# Computed substitutions in a minibinder against IQ motif containing GTPase activating protein 2

The target is IQ motif containing GTPase activating protein 2, possibly a single domain of it.

Target sequence: MGCFKGVVAVGYINEAIDEGNPLKTLETLLLPTANISDVDPAHAQHYQDVLYHAKSQKLGDSESVSKVLWLDEIQQAVDEANVDEDRAKQYGLFNLGSICEKHLGFISLA

Starting minibinder sequence: SLAARTFERRFMKIFIRIAKEYVSPSDRALLENVNEDDEDEAYRVLDSVVERMSMKTLARVVVRPLKAMR

Folding the sequences together gives this model.
Amino acid sequence: MGCFKGVVAVGYINEAIDEGNPLKTLETLLLPTANISDVDPAHAQHYQDVLYHAKSQKLGDSESVSKVLWLDEIQQAVDEANVDEDRAKQYGLFNLGSICEKHLGFISLA
Amino acid sequence: SLAARTFERRFMKIFIRIAKEYVSPSDRALLENVNEDDEDEAYRVLDSVVERMSMKTLARVVVRPLKAMR
Repeated sequence: MGCFKGVVAVGYINEAIDEGNPLKTLETLLLPTANISDVDPAHAQHYQDVLYHAKSQKLGDSESVSKVLWLDEIQQAVDEANVDEDRAKQYGLFNLGSICEKHLGFISLA
Repeated sequence: SLAARTFERRFMKIFIRIAKEYVSPSDRALLENVNEDDEDEAYRVLDSVVERMSMKTLARVVVRPLKAMR
């Protein structure tokens, strides 16, 4: 396809992750050429942490697929971070849920 | 965004230089003859060359410009 623009986006995202700069990483995830969906600016640090972890877990060497995250892997990490953030919000609301304790009898505790 | 365009130009230049080491002789000739000042042409050539690269080769080539840039 018009894939070199995507390669550039991959390169820029990976550079930002390696630098450890959450705001730069967020900016790169928002590049139109990256086509990453569901990027929430409030989660910049979480994206950086998950992306950096994903890169460090790749078992590439200099002659194989190295620590480069490709767009599908980047999207997967963003989705994972978003799910974790949603669970943290729900868990926090549940723990602060003295307001909603009367509903716990109708909603079985999971 | 000026930073993203600056990265893109520099990344492209280094990518072309590095990719020559890993591609077929015919693709190397394409890269040697590409006019980097004609961005539309350069992207068409790079798209075609990248489509012929294995993911293994592409990963190797992408890592090198990233190191060269910082």

Every structure and every outcome below comes from a structure prediction model; no assay has measured any of this binding.

## 1. Asp47Arg + Met55Ala

The starting design is the first parent. Its Asp47, on helix 3, packs against target Gly2, and its side chain hydrogen-bonds to the backbone of target Cys3 and Phe4. Binder Met55, on helix 4, packs against target Trp70. The first candidate replaces both.

It scores far below the parent in the prediction, so the starting design stays. The model no longer settles on a placement for the complex, and no new contacts can be read. Reversing the charge at position 47 probably disrupts the bonding to the target backbone, but the loss cannot be assigned to either substitution alone.

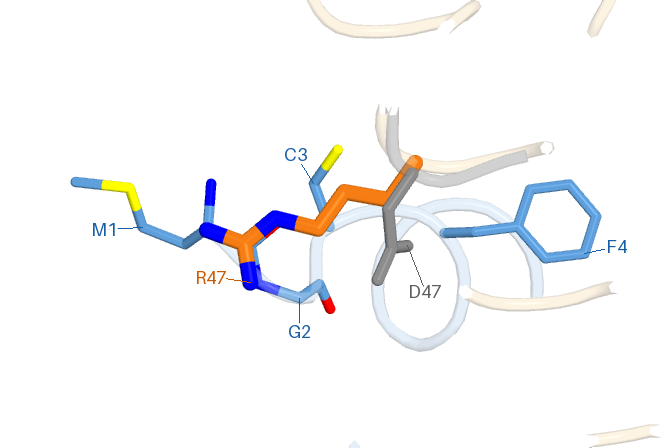
Close-up of Asp47Arg laid onto the earlier design's pose, with the old side chain in gray, the new one in orange and target residues Met1, Gly2, Cys3 and Phe4 in blue. Only one of the repeated predictions is pictured each time, with dashes for its possible hydrogen bonds; only those that persist from model to model count as bonds in the text.

## 2. Phe7Val

Binder Phe7, on helix 1, packs against target Val8, Gly11, Tyr12 and Glu15. This candidate changes it to valine.

The candidate comes out far behind in the prediction, and the parent is unchanged. Val7 keeps only target Tyr12. Binder Ala4 and Glu8 also lose their packing on target Tyr12 and Val8, while binder Arg70 gains a salt bridge with target Glu15. The likely reason is size: valine is too small to cover the surface that the phenylalanine ring fills.

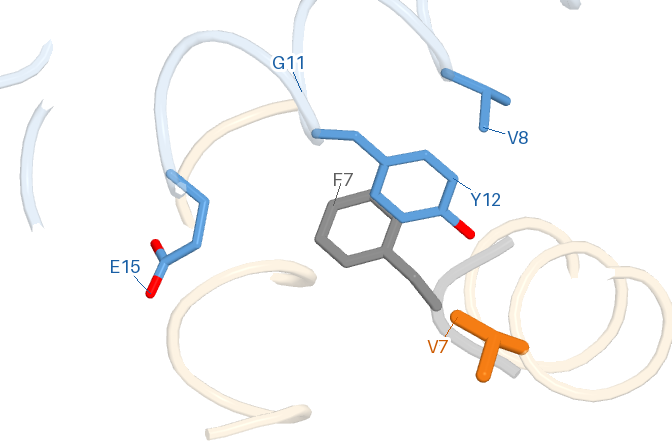
Close-up of Phe7Val with target residues Val8, Gly11, Tyr12 and Glu15.

## 3. Ser1Arg + Tyr43Val + Leu46Ile

Binder Ser1 has no steady contact with the target. On helix 3, binder Tyr43 packs against target Phe4 and Lys5, and binder Leu46 packs against target Phe4. All three change together.

The prediction places this candidate far below the parent, which is retained. The complex has no reliable modelled pose, so the new side chains cannot be assigned contacts. Loss of the tyrosine ring may weaken the packing around target Phe4, though the three substitutions are not separated.

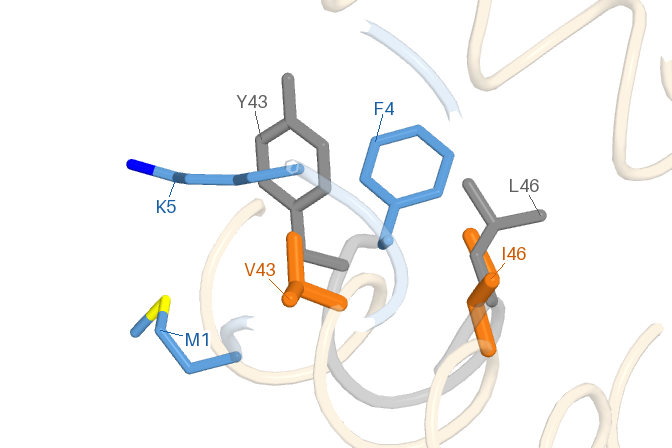
Close-up of Tyr43Val and Leu46Ile with target residues Met1, Phe4 and Lys5.

## 4. Phe7Met

Position 7 is tested again, now with methionine in place of the phenylalanine that packs against target Val8, Gly11, Tyr12 and Glu15.

The substitution is expected to reduce affinity, plainly rather than drastically, and Phe7 remains in the parent. Met7 only grazes target Tyr12. Nearby, binder Ala4 loses target Tyr12, Glu8 loses target Val8 and Phe11 loses target Val7; binder Arg70 again gains a salt bridge with target Glu15. Methionine is larger than valine but still lacks a ring, which suggests that a flat aromatic side chain suits this surface.

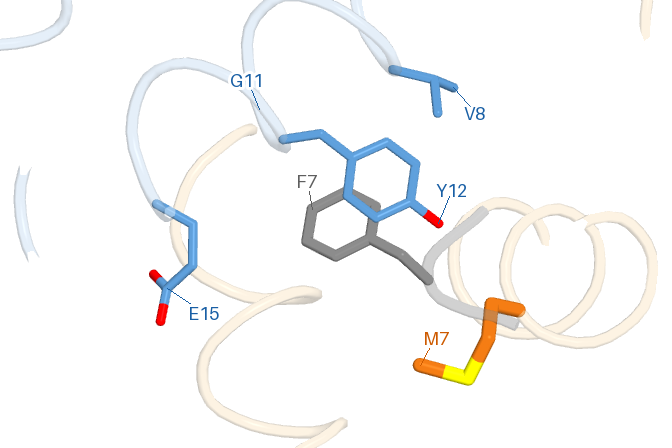
Close-up of Phe7Met with target residues Val8, Gly11, Tyr12 and Glu15.

## 5. Tyr43Gln + Asp47Tyr

This candidate alters two helix 3 residues: Tyr43, which packs against target Phe4 and Lys5, and Asp47, which packs against target Gly2 and bonds to the backbone of target Cys3 and Phe4.

It falls far behind the parent in the prediction and is not carried forward. Again the model gives no dependable placement. The pair removes an aromatic ring from one position and a negative charge from the other; either loss could contribute, and the result does not say which matters more.

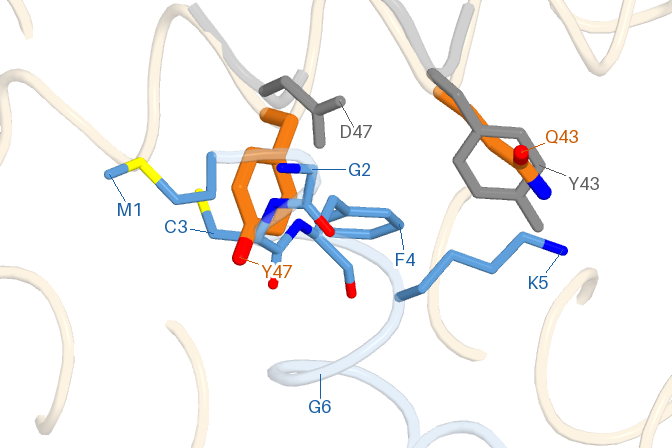
Close-up of Asp47Tyr and Tyr43Gln laid onto the earlier design's pose, with target residues Met1, Gly2, Cys3, Phe4, Lys5 and Gly6.

## 6. Ala3Glu + Phe15Tyr + Arg60Ile

Binder Ala3 lightly touches target Tyr12, Phe15 packs against target Phe4, and Arg60 has no steady target contact. The first two lie on helix 1, the third on helix 4.

The candidate scores level with the parent in the prediction, and the substitutions are not kept. Tyr15 still packs against target Phe4 and adds target Val7. Glu3 makes slight contact with target Tyr12 and Lys24, and Ile60 with target Ser64, while binder Leu58 loses target Val7. Tyrosine retains the aromatic ring, which may be why it is tolerated here.

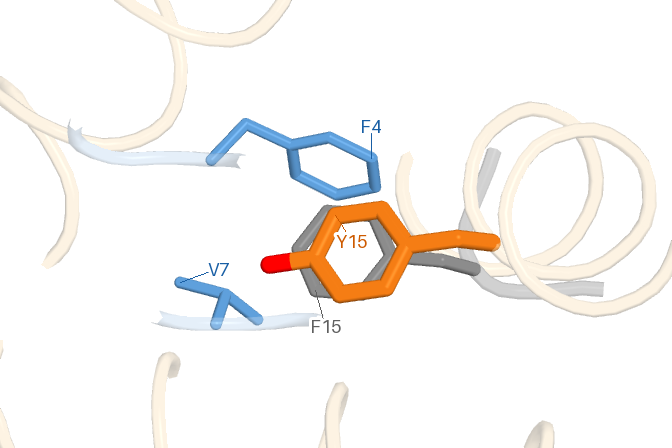
Close-up of Phe15Tyr with target residues Phe4 and Val7.

## 7. Ala4Ser

Binder Ala4, on helix 1, packs against target Tyr12. Serine is similar in size but carries a polar hydroxyl.

This candidate comes out behind the parent by a plain margin in the prediction, so Ala4 stays. Ser4 has no steady target contact. Binder Phe7 loses target Gly11 and Glu15, and Glu8 loses target Val8, despite a new salt bridge between binder Arg70 and target Glu15. The added polarity probably suits the packing against target Tyr12 less well.

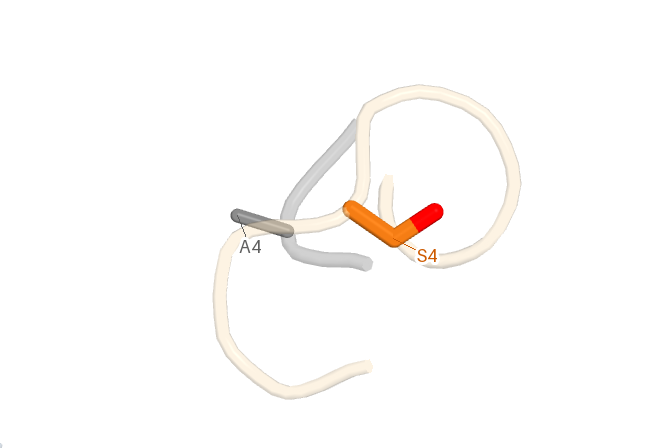
Close-up of Ala4Ser, with the old binder laid onto the new pose and no target residue close enough to be drawn.

## 8. Ala4Gly

The same alanine, packed against target Tyr12, now becomes glycine, which removes its methyl group.

Affinity is expected to fall plainly, and the parent does not change. The backbone of Gly4 hydrogen-bonds to target Tyr12, and binder Ala59 gains packing on target Trp70, but binder Phe7 loses target Val8. The missing methyl group is a plausible cause: the backbone bond does not appear to make up for lost nonpolar packing.

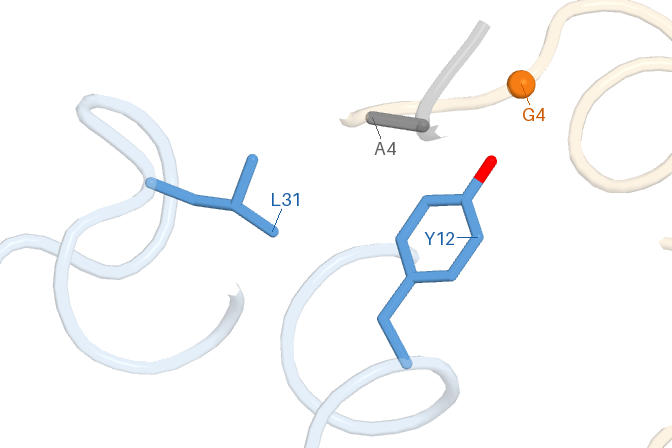
Close-up of Ala4Gly with target residues Tyr12 and Leu31.

## 9. Leu46Phe + Asp47Glu

Binder Leu46 packs against target Phe4. Its neighbor Asp47 packs against target Gly2 and bonds to the backbone of target Cys3 and Phe4. Here the first side chain grows bulkier, and the second grows longer while keeping its charge.

The candidate scores far below the parent in the prediction and is set aside. No trustworthy pose emerges. Added size may fit poorly in this part of the interface, but the paired test cannot show whether position 46, position 47 or both are responsible.

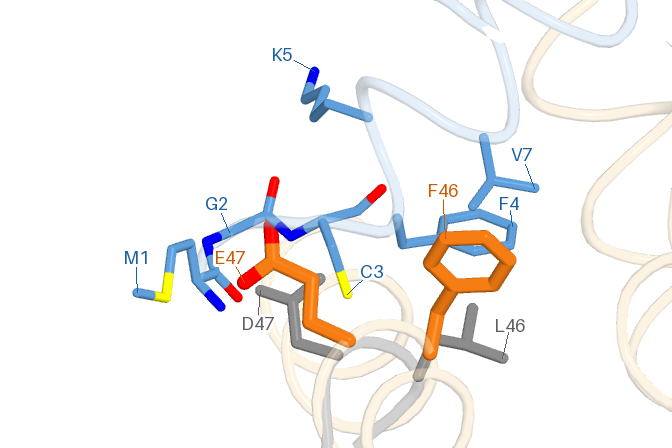
Close-up of Asp47Glu and Leu46Phe laid onto the earlier design's pose, with target residues Met1, Gly2, Cys3, Phe4, Lys5 and Val7.

## 10. Arg52Lys

Binder Arg52 is on helix 3 and has no steady contact with the target. Lysine preserves its positive charge.

This single substitution is expected to enhance affinity, by a plain margin, and becomes part of the new parent. Lys52 also makes no steady target contact. Elsewhere, the backbone of binder Ala4 gains a hydrogen bond to target Tyr12, and binder Ala59 packs against target Trp70. How position 52 would cause these distant changes is not explained by the contacts.

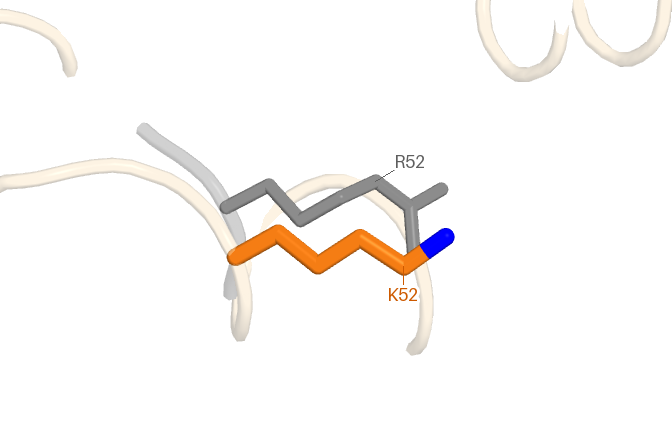
Close-up of Arg52Lys, with no target residue close enough to be drawn.

## 11. Phe15Leu + Ala59Leu

In the Lys52 parent, binder Phe15 packs against target Phe4 and binder Ala59, on helix 4, packs against target Trp70. Both become leucine.

The candidate lands far behind in the prediction, leaving the parent as it was. Its interface cannot be placed with confidence. One substitution removes a ring and the other adds bulk beside target Trp70; either might be harmful, and the pair does not distinguish them.

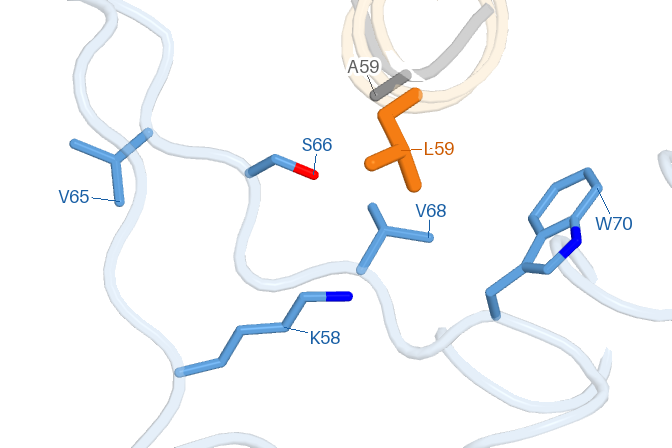
Close-up of Ala59Leu with target residues Lys58, Val65, Ser66, Val68 and Trp70.

## 12. Met12Trp + Val62Arg + Lys67Asn

Binder Met12 packs against target Phe4, and binder Val62 packs against target Trp70. Binder Lys67 has no steady target contact.

All three changes together score far below the parent in the prediction, and none is retained. The model cannot settle the pose. Placing a charged arginine where nonpolar Val62 meets target Trp70 is one possible cause, but the bulky tryptophan at position 12 could also contribute.

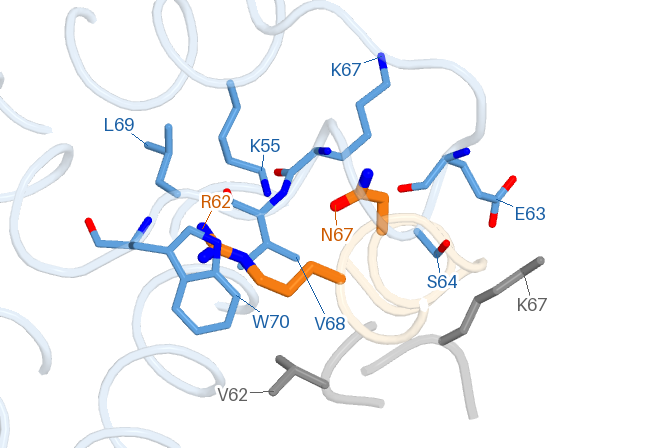
Close-up of Val62Arg and Lys67Asn laid onto the earlier design's pose, with target residues Lys55, Glu63, Ser64, Lys67, Val68, Leu69 and Trp70.

## 13. Met12Arg + Ala59Glu

Two nonpolar binder residues become charged: Met12, packed against target Phe4, and Ala59, packed against target Trp70.

The candidate comes out plainly ahead in the prediction, so Arg12 and Glu59 join Lys52 in the parent. Arg12 still packs against target Phe4, and Glu59 against target Trp70. The contacts therefore show that both charged side chains can be accommodated, but they do not explain the gain or divide it between the two.

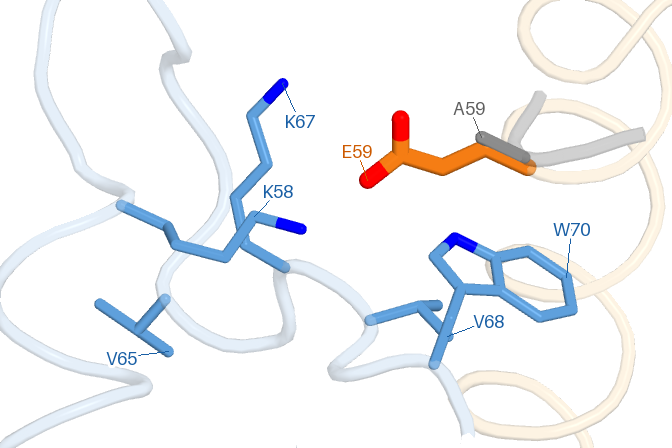
Close-up of Ala59Glu with target residues Lys58, Val65, Lys67, Val68 and Trp70.

## 14. Leu2Asn + Ser26Glu + Pro65Asn

Binder Leu2, Ser26 and Pro65 lie on helices 1, 2 and 4. None has a steady target contact.

Together, these substitutions are expected to enhance affinity plainly, and all three enter the parent. The new residues still do not touch the target steadily. Instead, binder Glu59, already present, gains hydrogen bonds to target Ser66 and Trp70 and packs against Ser66. Those contacts may contribute to the gain, but what links them to the three substitutions is unclear.

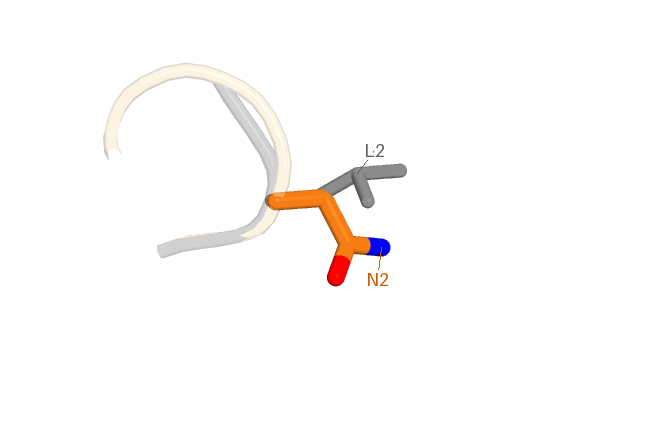
Close-up of Leu2Asn, with no target residue close enough to be drawn.

## 15. Ala4Leu + Leu46Val + Val62Phe

Binder Ala4 packs against target Tyr12, Leu46 against target Phe4, and Val62 against target Val68 and Trp70.

The candidate scores plainly below the parent in the prediction, and the parent stands. Leu4 adds target Leu31, Val46 keeps target Phe4, and Phe62 reaches target Val7, Val10 and Gly11 as well as its earlier partners. Binder Glu59, however, loses its contacts with target Ser66. That loss may outweigh the extra nonpolar packing, but no single substitution can be blamed.

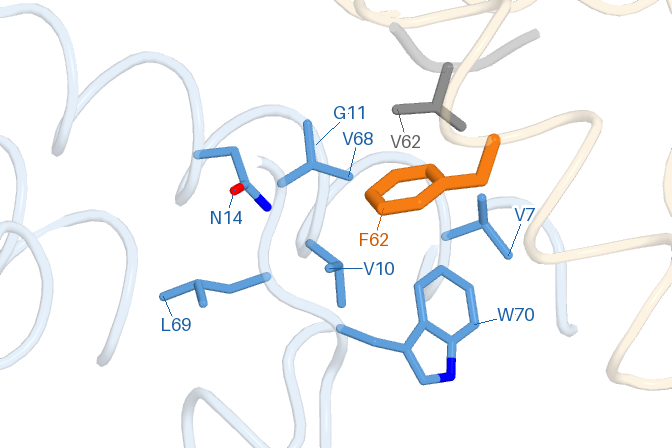
Close-up of Val62Phe with target residues Val7, Val10, Gly11, Asn14, Val68, Leu69 and Trp70.

## 16. Phe11Leu + Arg12Gln

On helix 1, binder Phe11 packs against target Phe4, Val7 and Val8, while binder Arg12 packs against target Phe4.

Affinity is expected to drop plainly, and neither substitution is adopted. Leu11 loses target Val7, Gln12 keeps target Phe4, and binder Phe7 loses target Val8. The smaller, ring-free leucine may cover the nonpolar surface less fully; removing the charge at position 12 could also matter.

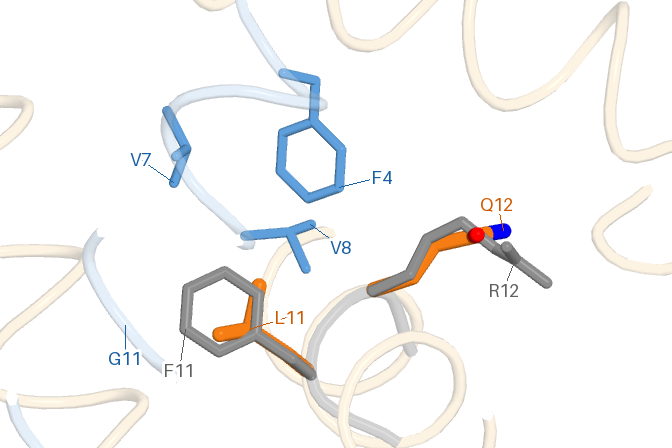
Close-up of Phe11Leu and Arg12Gln with target residues Phe4, Val7, Val8 and Gly11.

## 17. Phe15Leu + Val63Ser

Binder Phe15 packs against target Phe4. Binder Val63, on helix 4, makes only light contact with target Ser66, Lys67 and Val68.

This candidate comes out plainly behind in the prediction, so the parent is unchanged. Leu15 still packs against target Phe4, and Ser63 adds a slight contact with target Val65, but binder Glu59 loses its packing on target Ser66. Losing the ring at position 15 may contribute, although the serine substitution prevents a firm assignment.

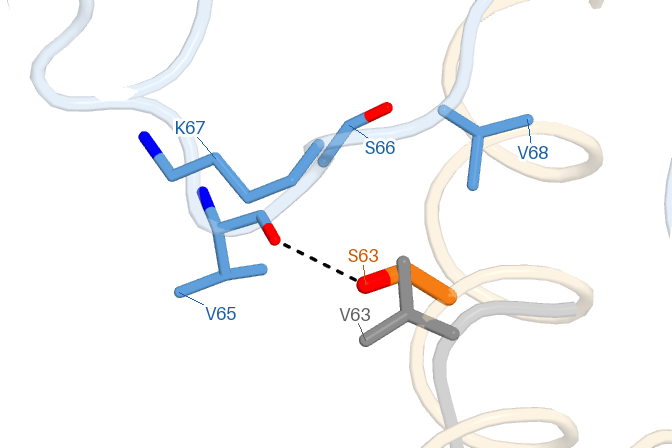
Close-up of Val63Ser with target residues Val65, Ser66, Lys67 and Val68.

## Overall best design

Candidate 14 is the overall best, predicted to be far ahead of the starting design. It carries Leu2Asn, Met12Arg, Ser26Glu, Arg52Lys, Ala59Glu and Pro65Asn.

Final minibinder sequence: SNAARTFERRFRKIFIRIAKEYVSPEDRALLENVNEDDEDEAYRVLDSVVEKMSMKTLERVVVRNLKAMR

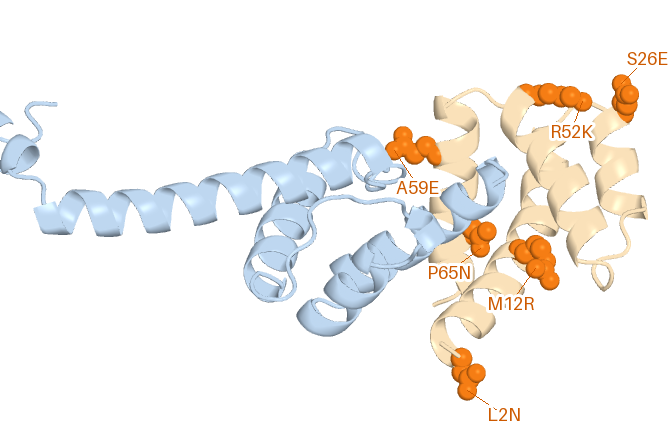
The whole final complex, with the target in pale blue, the binder in pale orange and the side chains that differ from the start shown as orange spheres.

## What this target wants from a binder

The predictions favor an aromatic, nonpolar face on binder helix 1. Phe7 has the clearest support: valine and methionine each fail to replace it when tested alone. Ala4 should stay small and nonpolar against target Tyr12, since serine and glycine both score lower; leucine also appears in a weaker candidate, but only in combination. Phe11 and Phe15 probably benefit from their rings. Tyrosine is tolerated at position 15, whereas leucine appears only in losing pairs.

On helix 3, the safest reading is to keep Tyr43, Leu46 and Asp47 together around target Gly2 to Lys5. Asp47 bonds to the target backbone, and arginine, tyrosine and glutamate all accompany large predicted losses there. Each was tested with another change, so the evidence is suggestive.

On helix 4, nonpolar Met55, Leu58 and Val62 pack around target Trp70. Glu59 adds polar contacts with target Ser66 and Trp70 and a salt bridge with target Lys58 in the final model. It is favored alongside Arg12, so their separate contributions remain unknown. Bulk at position 59 and charge at position 62 are best avoided, with the same caution about combined changes.

Finally, residues away from the interface deserve attention. Arg52Lys alone improves the prediction without touching the target, for reasons the contacts leave open.